# Designing a minibinder against Rpo4

A tyrosine near the start of the target chain is the only aromatic residue at this binding site. It sits on an exposed strand, close to a patch of helical leucines and a scattering of charged side chains. The target is Rpo4, a subunit of DNA-directed RNA polymerase from Thermoplasmata.

Target sequence: MSERYVSLAEVRDLLTAEGEKRELLVTQKASRDHAQAVCALSVEDAEALAKEVKVSPDITDAVAYKIADLLPQYPEDIRAILAKERLNLEPAKVEQIIQIVGKYI

Starting binder: SEEEEEELEEAAEEIAEKAAEDFAKDNDATAKELYRILLPLSDGSAILIYSIEDSNGNTDYGNSLIEPQ

A model of the two together, with the target as the first chain:
């Protein structure tokens, strides 16, 4: 078994594709509907965003995918994500992330 | 198969436990899983969605794809 992080955009698309093959279970449908309501990005854009926000070696994939899921627009939103990982970034790096996210909104 | 389903569930449990341990360590606390949802797909992979909470009330979540090798 192997595992990787996925964005909510990919969750949405994986479950949409599964629903084209067969009737989704209640839990699958609920998860697809939630991901669809929360995330507006294509999988391609979510992946590109996750790669672009790695503006420091301290930004892990976990943090990058959270940014791609949550689309934070303000410094305090980014700092809240970073605080869960005990990360601090220079204000310039935080601003850089905001500008990158702004390209996808 | 039943064996593949067991392997997926075991992998999901390990991922969720690791995430809870890391979250608790990062927050100097203990942590528990609030929920874990395993969503099997017809190709044998599964989506894992989980939420965790530490003893201080902080929460986190994650989404993973688990694939057979």
């Amino acid at each position: 078994m192997s595992e990787r992080y996925v964005s909510l955009a990919e969750v949405r698309d994986l479950l949409t594709a599964e629903g084209e093959k067969r009737e989704l279970l209640v839990t699958q449908k609920a998860s697809r509907d939630h991901a669809q309501a929360v995330c507006a990005l294509s999988v391609e854009d979510a992946e590109a965003l996750a790669k672009e926000v790695k503006v420091s070696p301290d930004i892990t994939d976990a943090v990058a995918y959270k940014i791609a899921d949550l689309l934070p627009q303000y410094p305090e939103d980014i700092r809240a994500i970073l605080a869960k990982e005990r990360l601090n970034l220079e204000p310039a790096k935080v601003e850089q992330i905001i500008q990158i996210v702004g390209k996808y909104i | 198969s039943e064996e593949e389903e067991e392997e997926l569930e075991e992998a999901a449990e390990e991922i969720a436990e690791k995430a809870a341990e890391d979250f608790a360590k990062d927050n100097d606390a203990t942590a528990k899983e609030l929920y874990r949802i395993l969503l099997p797909l017809s190709d044998g992979s599964a989506i894992l969605i989980y939420s965790i909470e530490d003893s201080n009330g902080n929460t986190d979540y994650g989404n993973s794809l688990i694939e057979p090798q």

The 69-residue binder sets a helix against three strands, and its third strand pairs with the target's first. Every structure here comes from a model, and every outcome is a computed assessment of that model, not a measurement. Each mutant is built on the working design, the best so far, and compared with it. Substitutions are always in the binder.

Mutant 1. Ile15→Gln, Leu65→Phe and Glu67→Gln together are predicted to bind worse. The third strand keeps its backbone pairing, Phe65 reaches the target's Val6 and Leu14 as well as Arg4, and Gln15 still rests on target Glu3. Farther along, though, the binder's Tyr61 loses its hydrogen bond to target Asp69. No single substitution can be blamed.

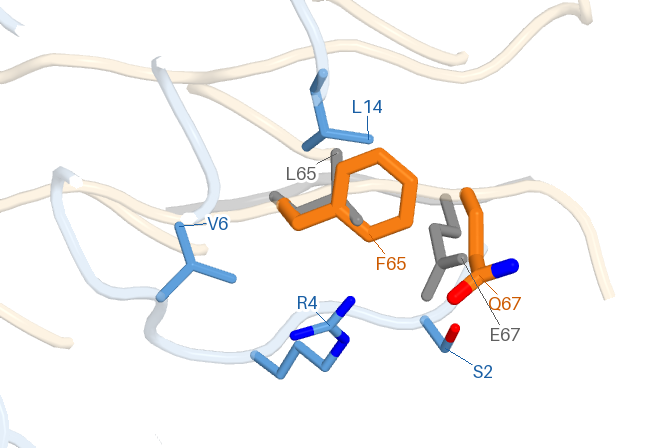
Leu65→Phe and Glu67→Gln beside target Ser2, Arg4, Val6 and Leu14, with old side chains in gray, new ones in orange and target residues in blue. The close-ups each come from a single predicted structure, whose polar contacts are dashed; the description keeps to bonds found in a majority of the models.

Mutant 2. With Leu39→Trp, predicted binding is much weaker. On the first strand, leucine fits against the target's Leu15, Thr27 and Gln28. Tryptophan keeps these and adds Ser31, but the binder's Pro40 loses its backbone hydrogen bond to Gln28, and its Ile47 leaves target Val11. The large ring probably pushes its neighbors out of place.

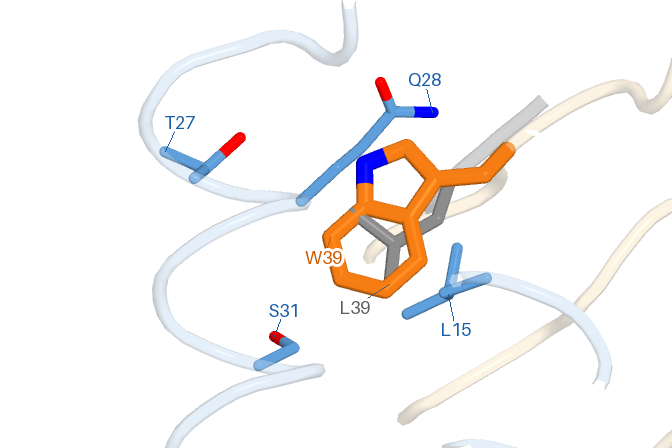
Leu39→Trp with target Leu15, Thr27, Gln28 and Ser31.

Mutant 3. Phe23→Gln, Leu39→Glu and Asp60→Glu are predicted to diminish binding. Glu39 hydrogen-bonds to target Ser31 but gives up Leu15 and Thr27, plausibly a poor trade of nonpolar contact for charge. Gln23 loses the phenylalanine's faint touch on target Lys84, while Glu60 keeps the salt bridge to target Lys66.

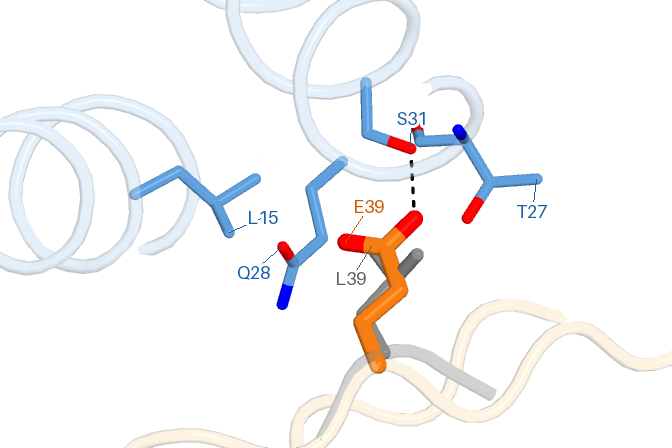
Leu39→Glu with target Leu15, Thr27, Gln28 and Ser31.

Mutant 4. Gln69→Met leaves computed binding about level. Either side chain at the binder's last position lies against the target's Met1, and a greasier one brings no evident benefit. The starting design stays.

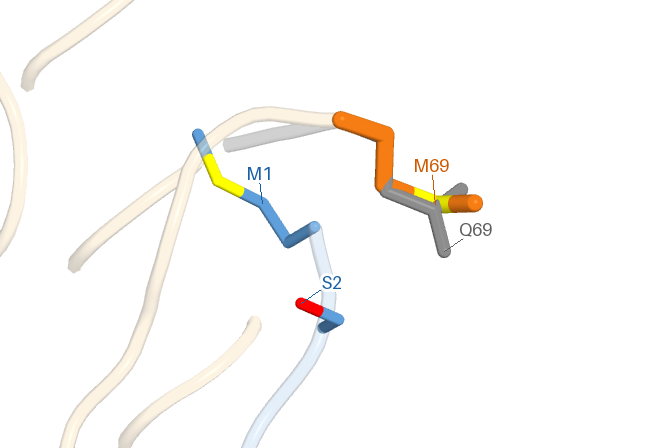
Gln69→Met near target Met1 and Ser2.

Mutant 5. Asp26→Lys is predicted to bind better. The aspartate, on the binder's helix, places a negative charge close to the target's Glu85. Lysine packs against that glutamate and forms a salt bridge with it, while keeping the backbone hydrogen bond to target Arg86. Turning repulsion into attraction is the likely gain, and this becomes the working design.

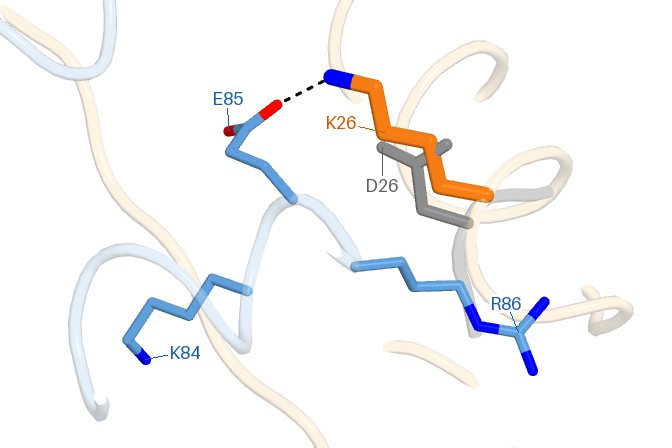
Asp26→Lys with target Lys84, Glu85 and Arg86.

Mutant 6. Gln69→Asn makes no appreciable difference to predicted binding. The shorter amide still reaches target Met1, and the substitution is set aside.

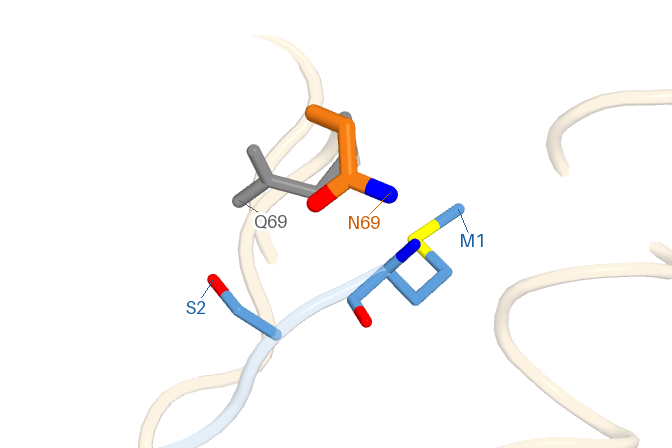
Gln69→Asn near target Met1 and Ser2.

Mutant 7. Lys26→Ile, Ile37→Leu and Ser64→Ile leave predicted binding roughly unchanged. Ile26 still lies against the target's Glu85 and Arg86 but cannot make the salt bridge, and position 37 only grazes target Ser31 either way. Ile64 settles onto the target's Glu3, Arg4 and Tyr5, and the binder's Tyr50 gains a hydrogen bond to Tyr5. A loss and a gain may be cancelling, and none of these is kept.

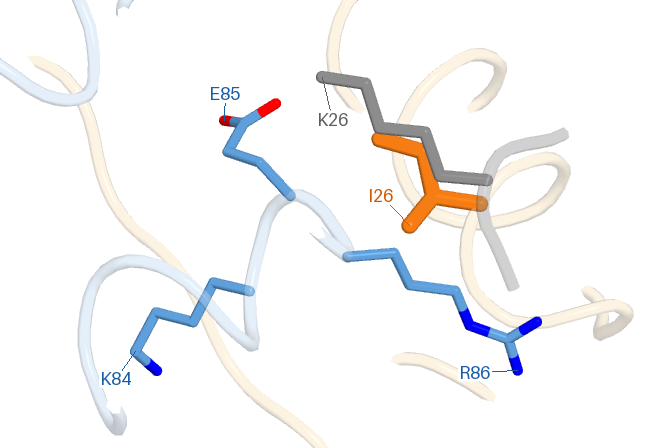
Lys26→Ile with target Lys84, Glu85 and Arg86.

Mutant 8. With Ser64→Val and Gln69→Asn, computed binding goes up. Serine hardly reaches the target strand, whereas valine packs against its Glu3 and Tyr5, and the binder's Tyr50 now both leans on Tyr5 and hydrogen-bonds to it. Since Asn69 was neutral alone, valine probably deserves the credit: its branched, nonpolar side chain suits a strand and can cover part of an aromatic ring. Both substitutions join the working design.

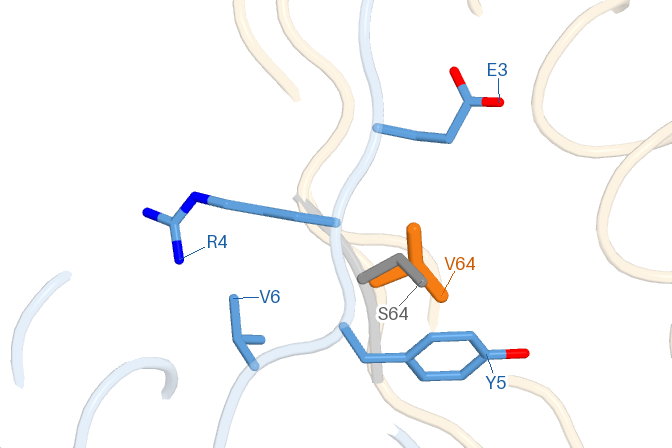
Ser64→Val with target Glu3, Arg4, Tyr5 and Val6.

Mutant 9. Val64→Ala, Leu65→Ala and Glu67→Arg are predicted to bind far worse. The backbone hydrogen bonds to the target's Ser2 and Arg4 survive, but Ala64 only brushes the strand, Ala65 falls short of target Leu14, and the binder's Tyr50 lets go of Tyr5. This suggests that strand pairing needs side-chain packing around it, although Arg67 may also contribute.

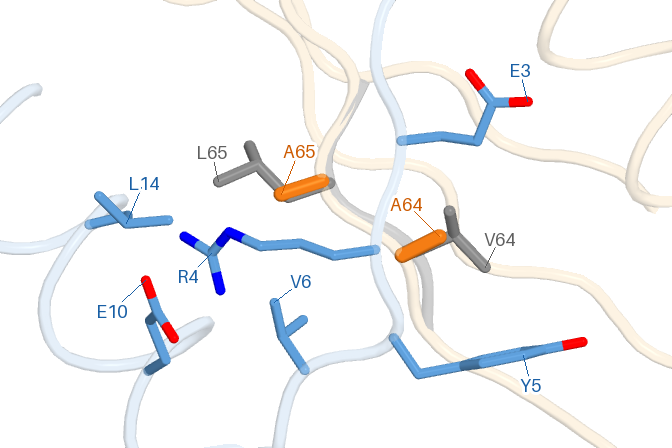
Leu65→Ala and Val64→Ala with target Glu3 through Val6, Glu10 and Leu14.

Mutant 10. Glu4→Leu, Lys26→Arg and Ala31→Val are predicted to boost binding. Arg26 trades the salt bridge to target Glu85 for hydrogen bonds with the backbone of Lys84 and Arg86, still packing along Glu85 and Arg86. Leu4 just grazes target Met1, and Val31 has no lasting contact. Arginine, a versatile hydrogen-bond donor, is the most visible candidate, but its effect is not isolated. All three are carried forward.

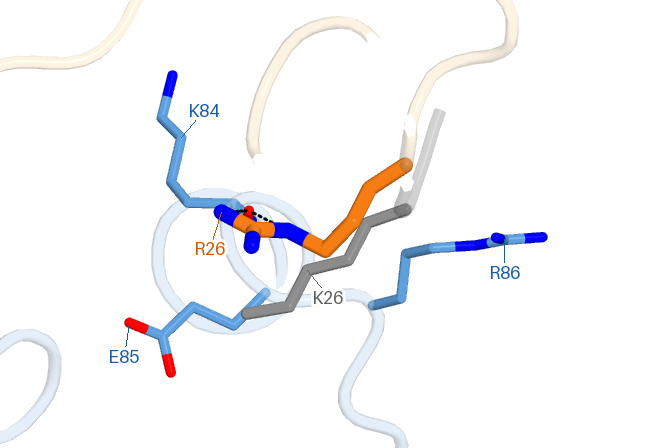
Lys26→Arg with target Lys84, Glu85 and Arg86.

Mutant 11. After Leu8→Phe, Leu41→Lys and Leu65→Lys, predicted binding is much weaker. The mutant has no reliable modelled placement, so only the old contacts can be read: Leu8 on target Met1, Leu41 on Leu14 and Glu18, and Leu65 on Arg4. Lysines might be unwelcome beside the target's nonpolar Leu14 and positive Arg4.

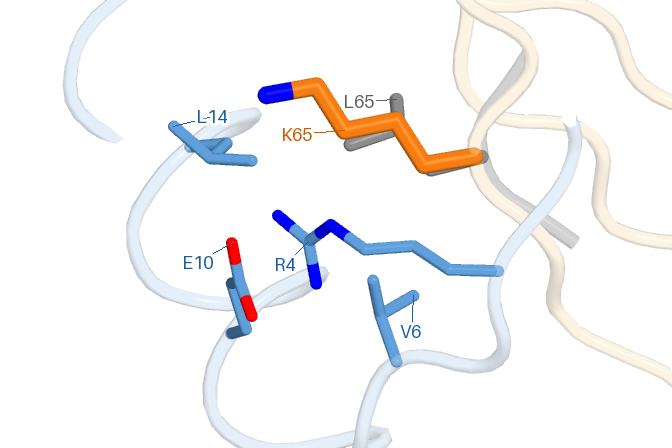
Leu65→Lys with target Arg4, Val6, Glu10 and Leu14.

Mutant 12. Computed binding goes down sharply with Leu4→Phe, Tyr50→Arg and Asp60→Asn. Arg50, on the middle strand, scarcely meets target Tyr5, which the tyrosine both packed against and hydrogen-bonded to. Asn60 gains a hydrogen bond to target Glu85 but forfeits the salt bridge to Lys66. Phe4 stays marginal, so the other two are likelier causes.

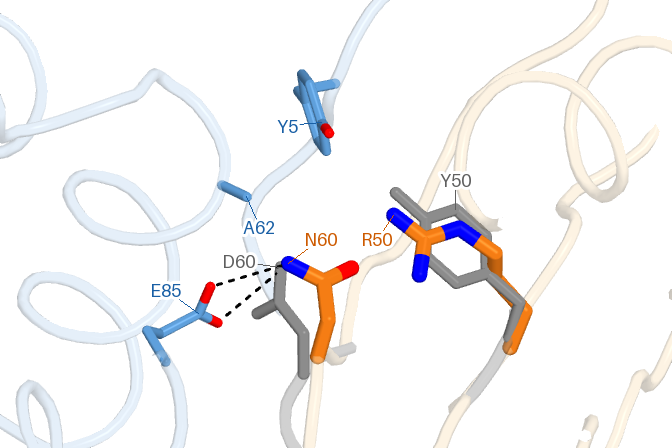
Asp60→Asn and Tyr50→Arg with target Tyr5, Ala62 and Glu85, the old binder laid onto the new pose.

Mutant 13. Arg26→Asp, Ser42→Phe and Val64→Asp are predicted to diminish binding greatly. Asp26 brings back the like charge beside target Glu85. Asp64 makes only glancing contact with the target strand, and the binder's Tyr50 again parts from Tyr5. In the loop, Phe42 reaches the target's Lys21 and Arg22 but loses serine's side-chain hydrogen bond to Glu18. Each could be costly.

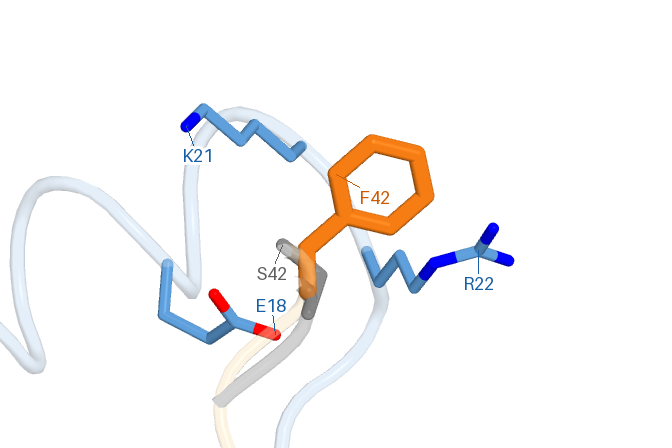
Ser42→Phe with target Glu18, Lys21 and Arg22.

Mutant 14. Ile47→Tyr, Asn63→Trp and Asn69→Phe are predicted to bind much worse, and no dependable arrangement emerges. In the working design, Ile47 nestles among the target's Val11, Leu14 and Leu15, Asn63 pairs with the backbone of Val6 and touches Val11, and Asn69 meets Met1. Large rings at 47 and 63 may simply not fit.

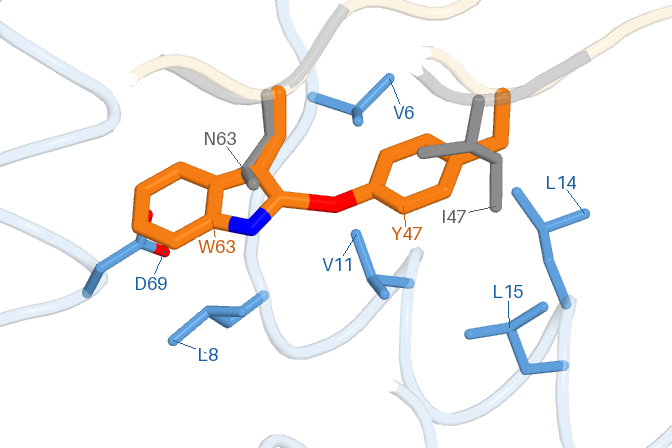
Asn63→Trp and Ile47→Tyr with target Val6, Leu8, Val11, Leu14, Leu15 and Asp69.

Mutant 15. With Leu41→Val, Asp60→Glu and Glu67→Pro, predicted binding is far weaker. Val41 no longer reaches target Leu14, and Glu60 sits near the like-charged Glu85, this time without a salt bridge to Lys66. Pro67 rests on the target's Met1 and Ser2, but the backbone hydrogen bond to Ser2 is gone, as expected for a residue with no amide hydrogen to donate.

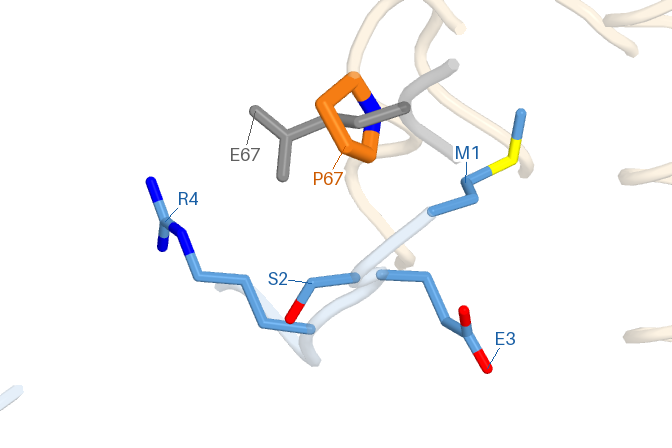
Glu67→Pro with target Met1, Ser2, Glu3 and Arg4.

Mutant 16. Leu41→Gly and Asn63→Asp send computed binding steeply down, leaving the binder's position uncertain. Glycine removes the side chain that covered target Leu14, and aspartate would bring a charge near the target's nonpolar Val11 and acidic Asp69. Either might be responsible.

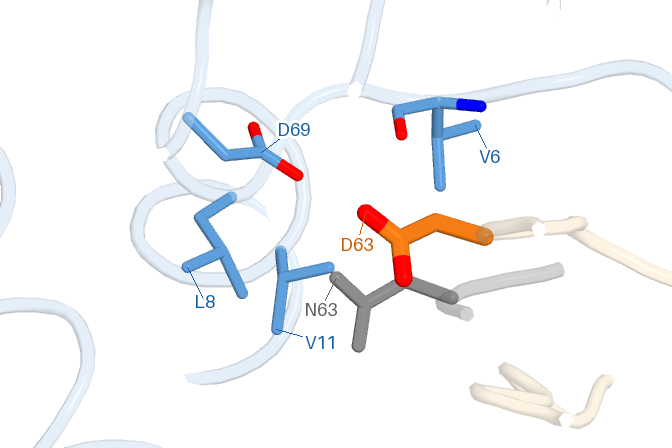
Asn63→Asp with target Val6, Leu8, Val11 and Asp69.

Mutant 17. Gly62→Ala is predicted to bind about as well as the working design. The new methyl group on the third strand packs against target Tyr5, but the binder's Tyr50 loses its hold on that ring. One contact seems to replace another, and glycine stays.

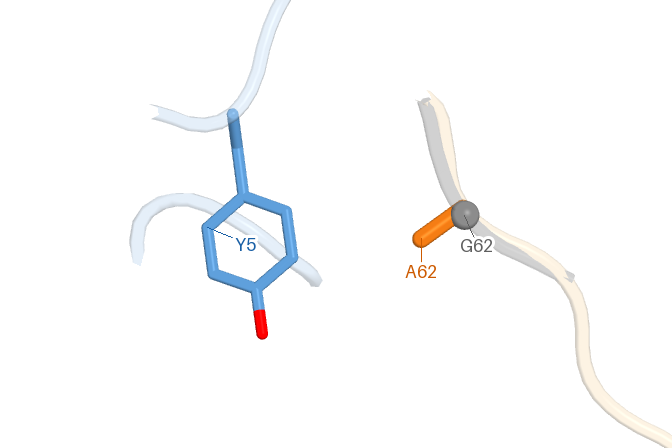
Gly62→Ala beside target Tyr5.

Mutant 18. Leu8→Tyr and Leu41→Lys are predicted to bind far worse, with no trustworthy model of the complex. As in mutant 11, an aromatic replaces the leucine on target Met1 and a lysine replaces the one on Leu14, so the two effects cannot be separated. The prospect of pairing Lys41 with target Glu18 does not rescue the combination.

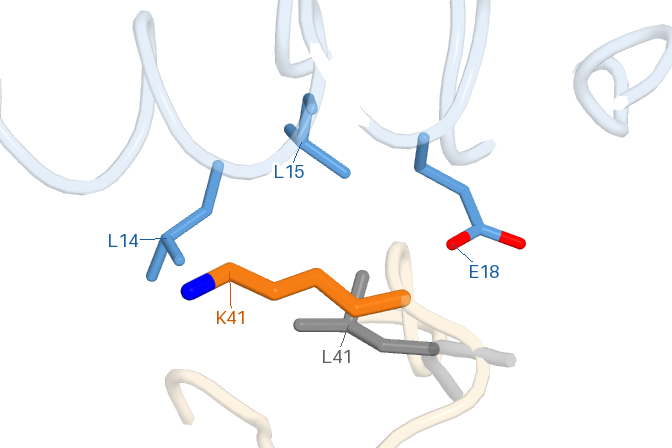
Leu41→Lys with target Leu14, Leu15 and Glu18, the mutant laid onto the earlier design's pose.

Mutant 19. Leu39→Ile and Glu67→Gln hold computed binding about steady. Ile39 keeps the target's Leu15 and Gln28 but not Thr27, and the binder's Pro40 switches its backbone hydrogen bond from Gln28 to Arg22. Gln67 preserves the pairing with target Ser2. These conservative substitutions appear tolerated, but are not kept.

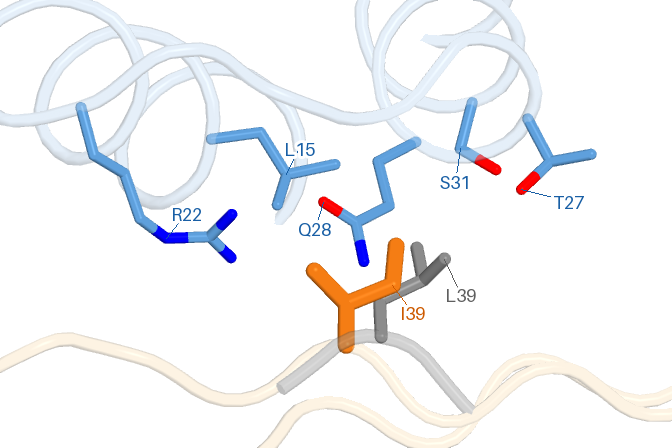
Leu39→Ile with target Leu15, Arg22, Thr27, Gln28 and Ser31.

The best design overall is mutant 10, which differs from the start by Glu4→Leu, Asp26→Arg, Ala31→Val, Ser64→Val and Gln69→Asn. It is predicted to bind far better than the starting binder, and its interface is modelled with confidence.

Final binder: SEELEEELEEAAEEIAEKAAEDFAKRNDATVKELYRILLPLSDGSAILIYSIEDSNGNTDYGNVLIEPN

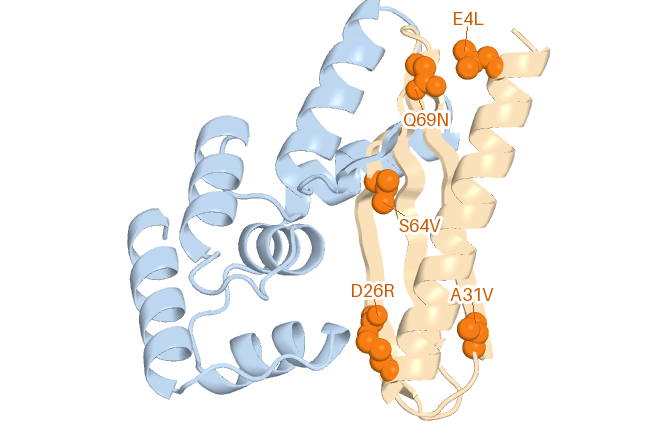
The final complex, with the target in pale blue, the binder in pale orange and side chains that differ from the start as orange spheres.

What does this target want? The predictions favor a binder strand whose positions 63, 65 and 67 pair with the backbone of the target's Val6, Arg4 and Ser2, supported by a branched nonpolar residue at 64 and tyrosine at 50 against target Tyr5. They favor medium-sized aliphatic side chains at binder positions 39, 41 and 47 over the target's Val11, Leu14 and Leu15, and leucines at 8 and 65. Among polar contacts, the preferred set is arginine or lysine at 26 beside target Glu85, aspartate at 60 for Lys66, and serine at 42 for Glu18. Position 69 is forgiving.

The clearest things to avoid, by these predictions, are an acid at 26 and tryptophan at 39. Proline in the pairing strand, and charged, tiny or bulky replacements for the nonpolar contacts, also look unfavorable, though that evidence comes from mutants with several substitutions at once.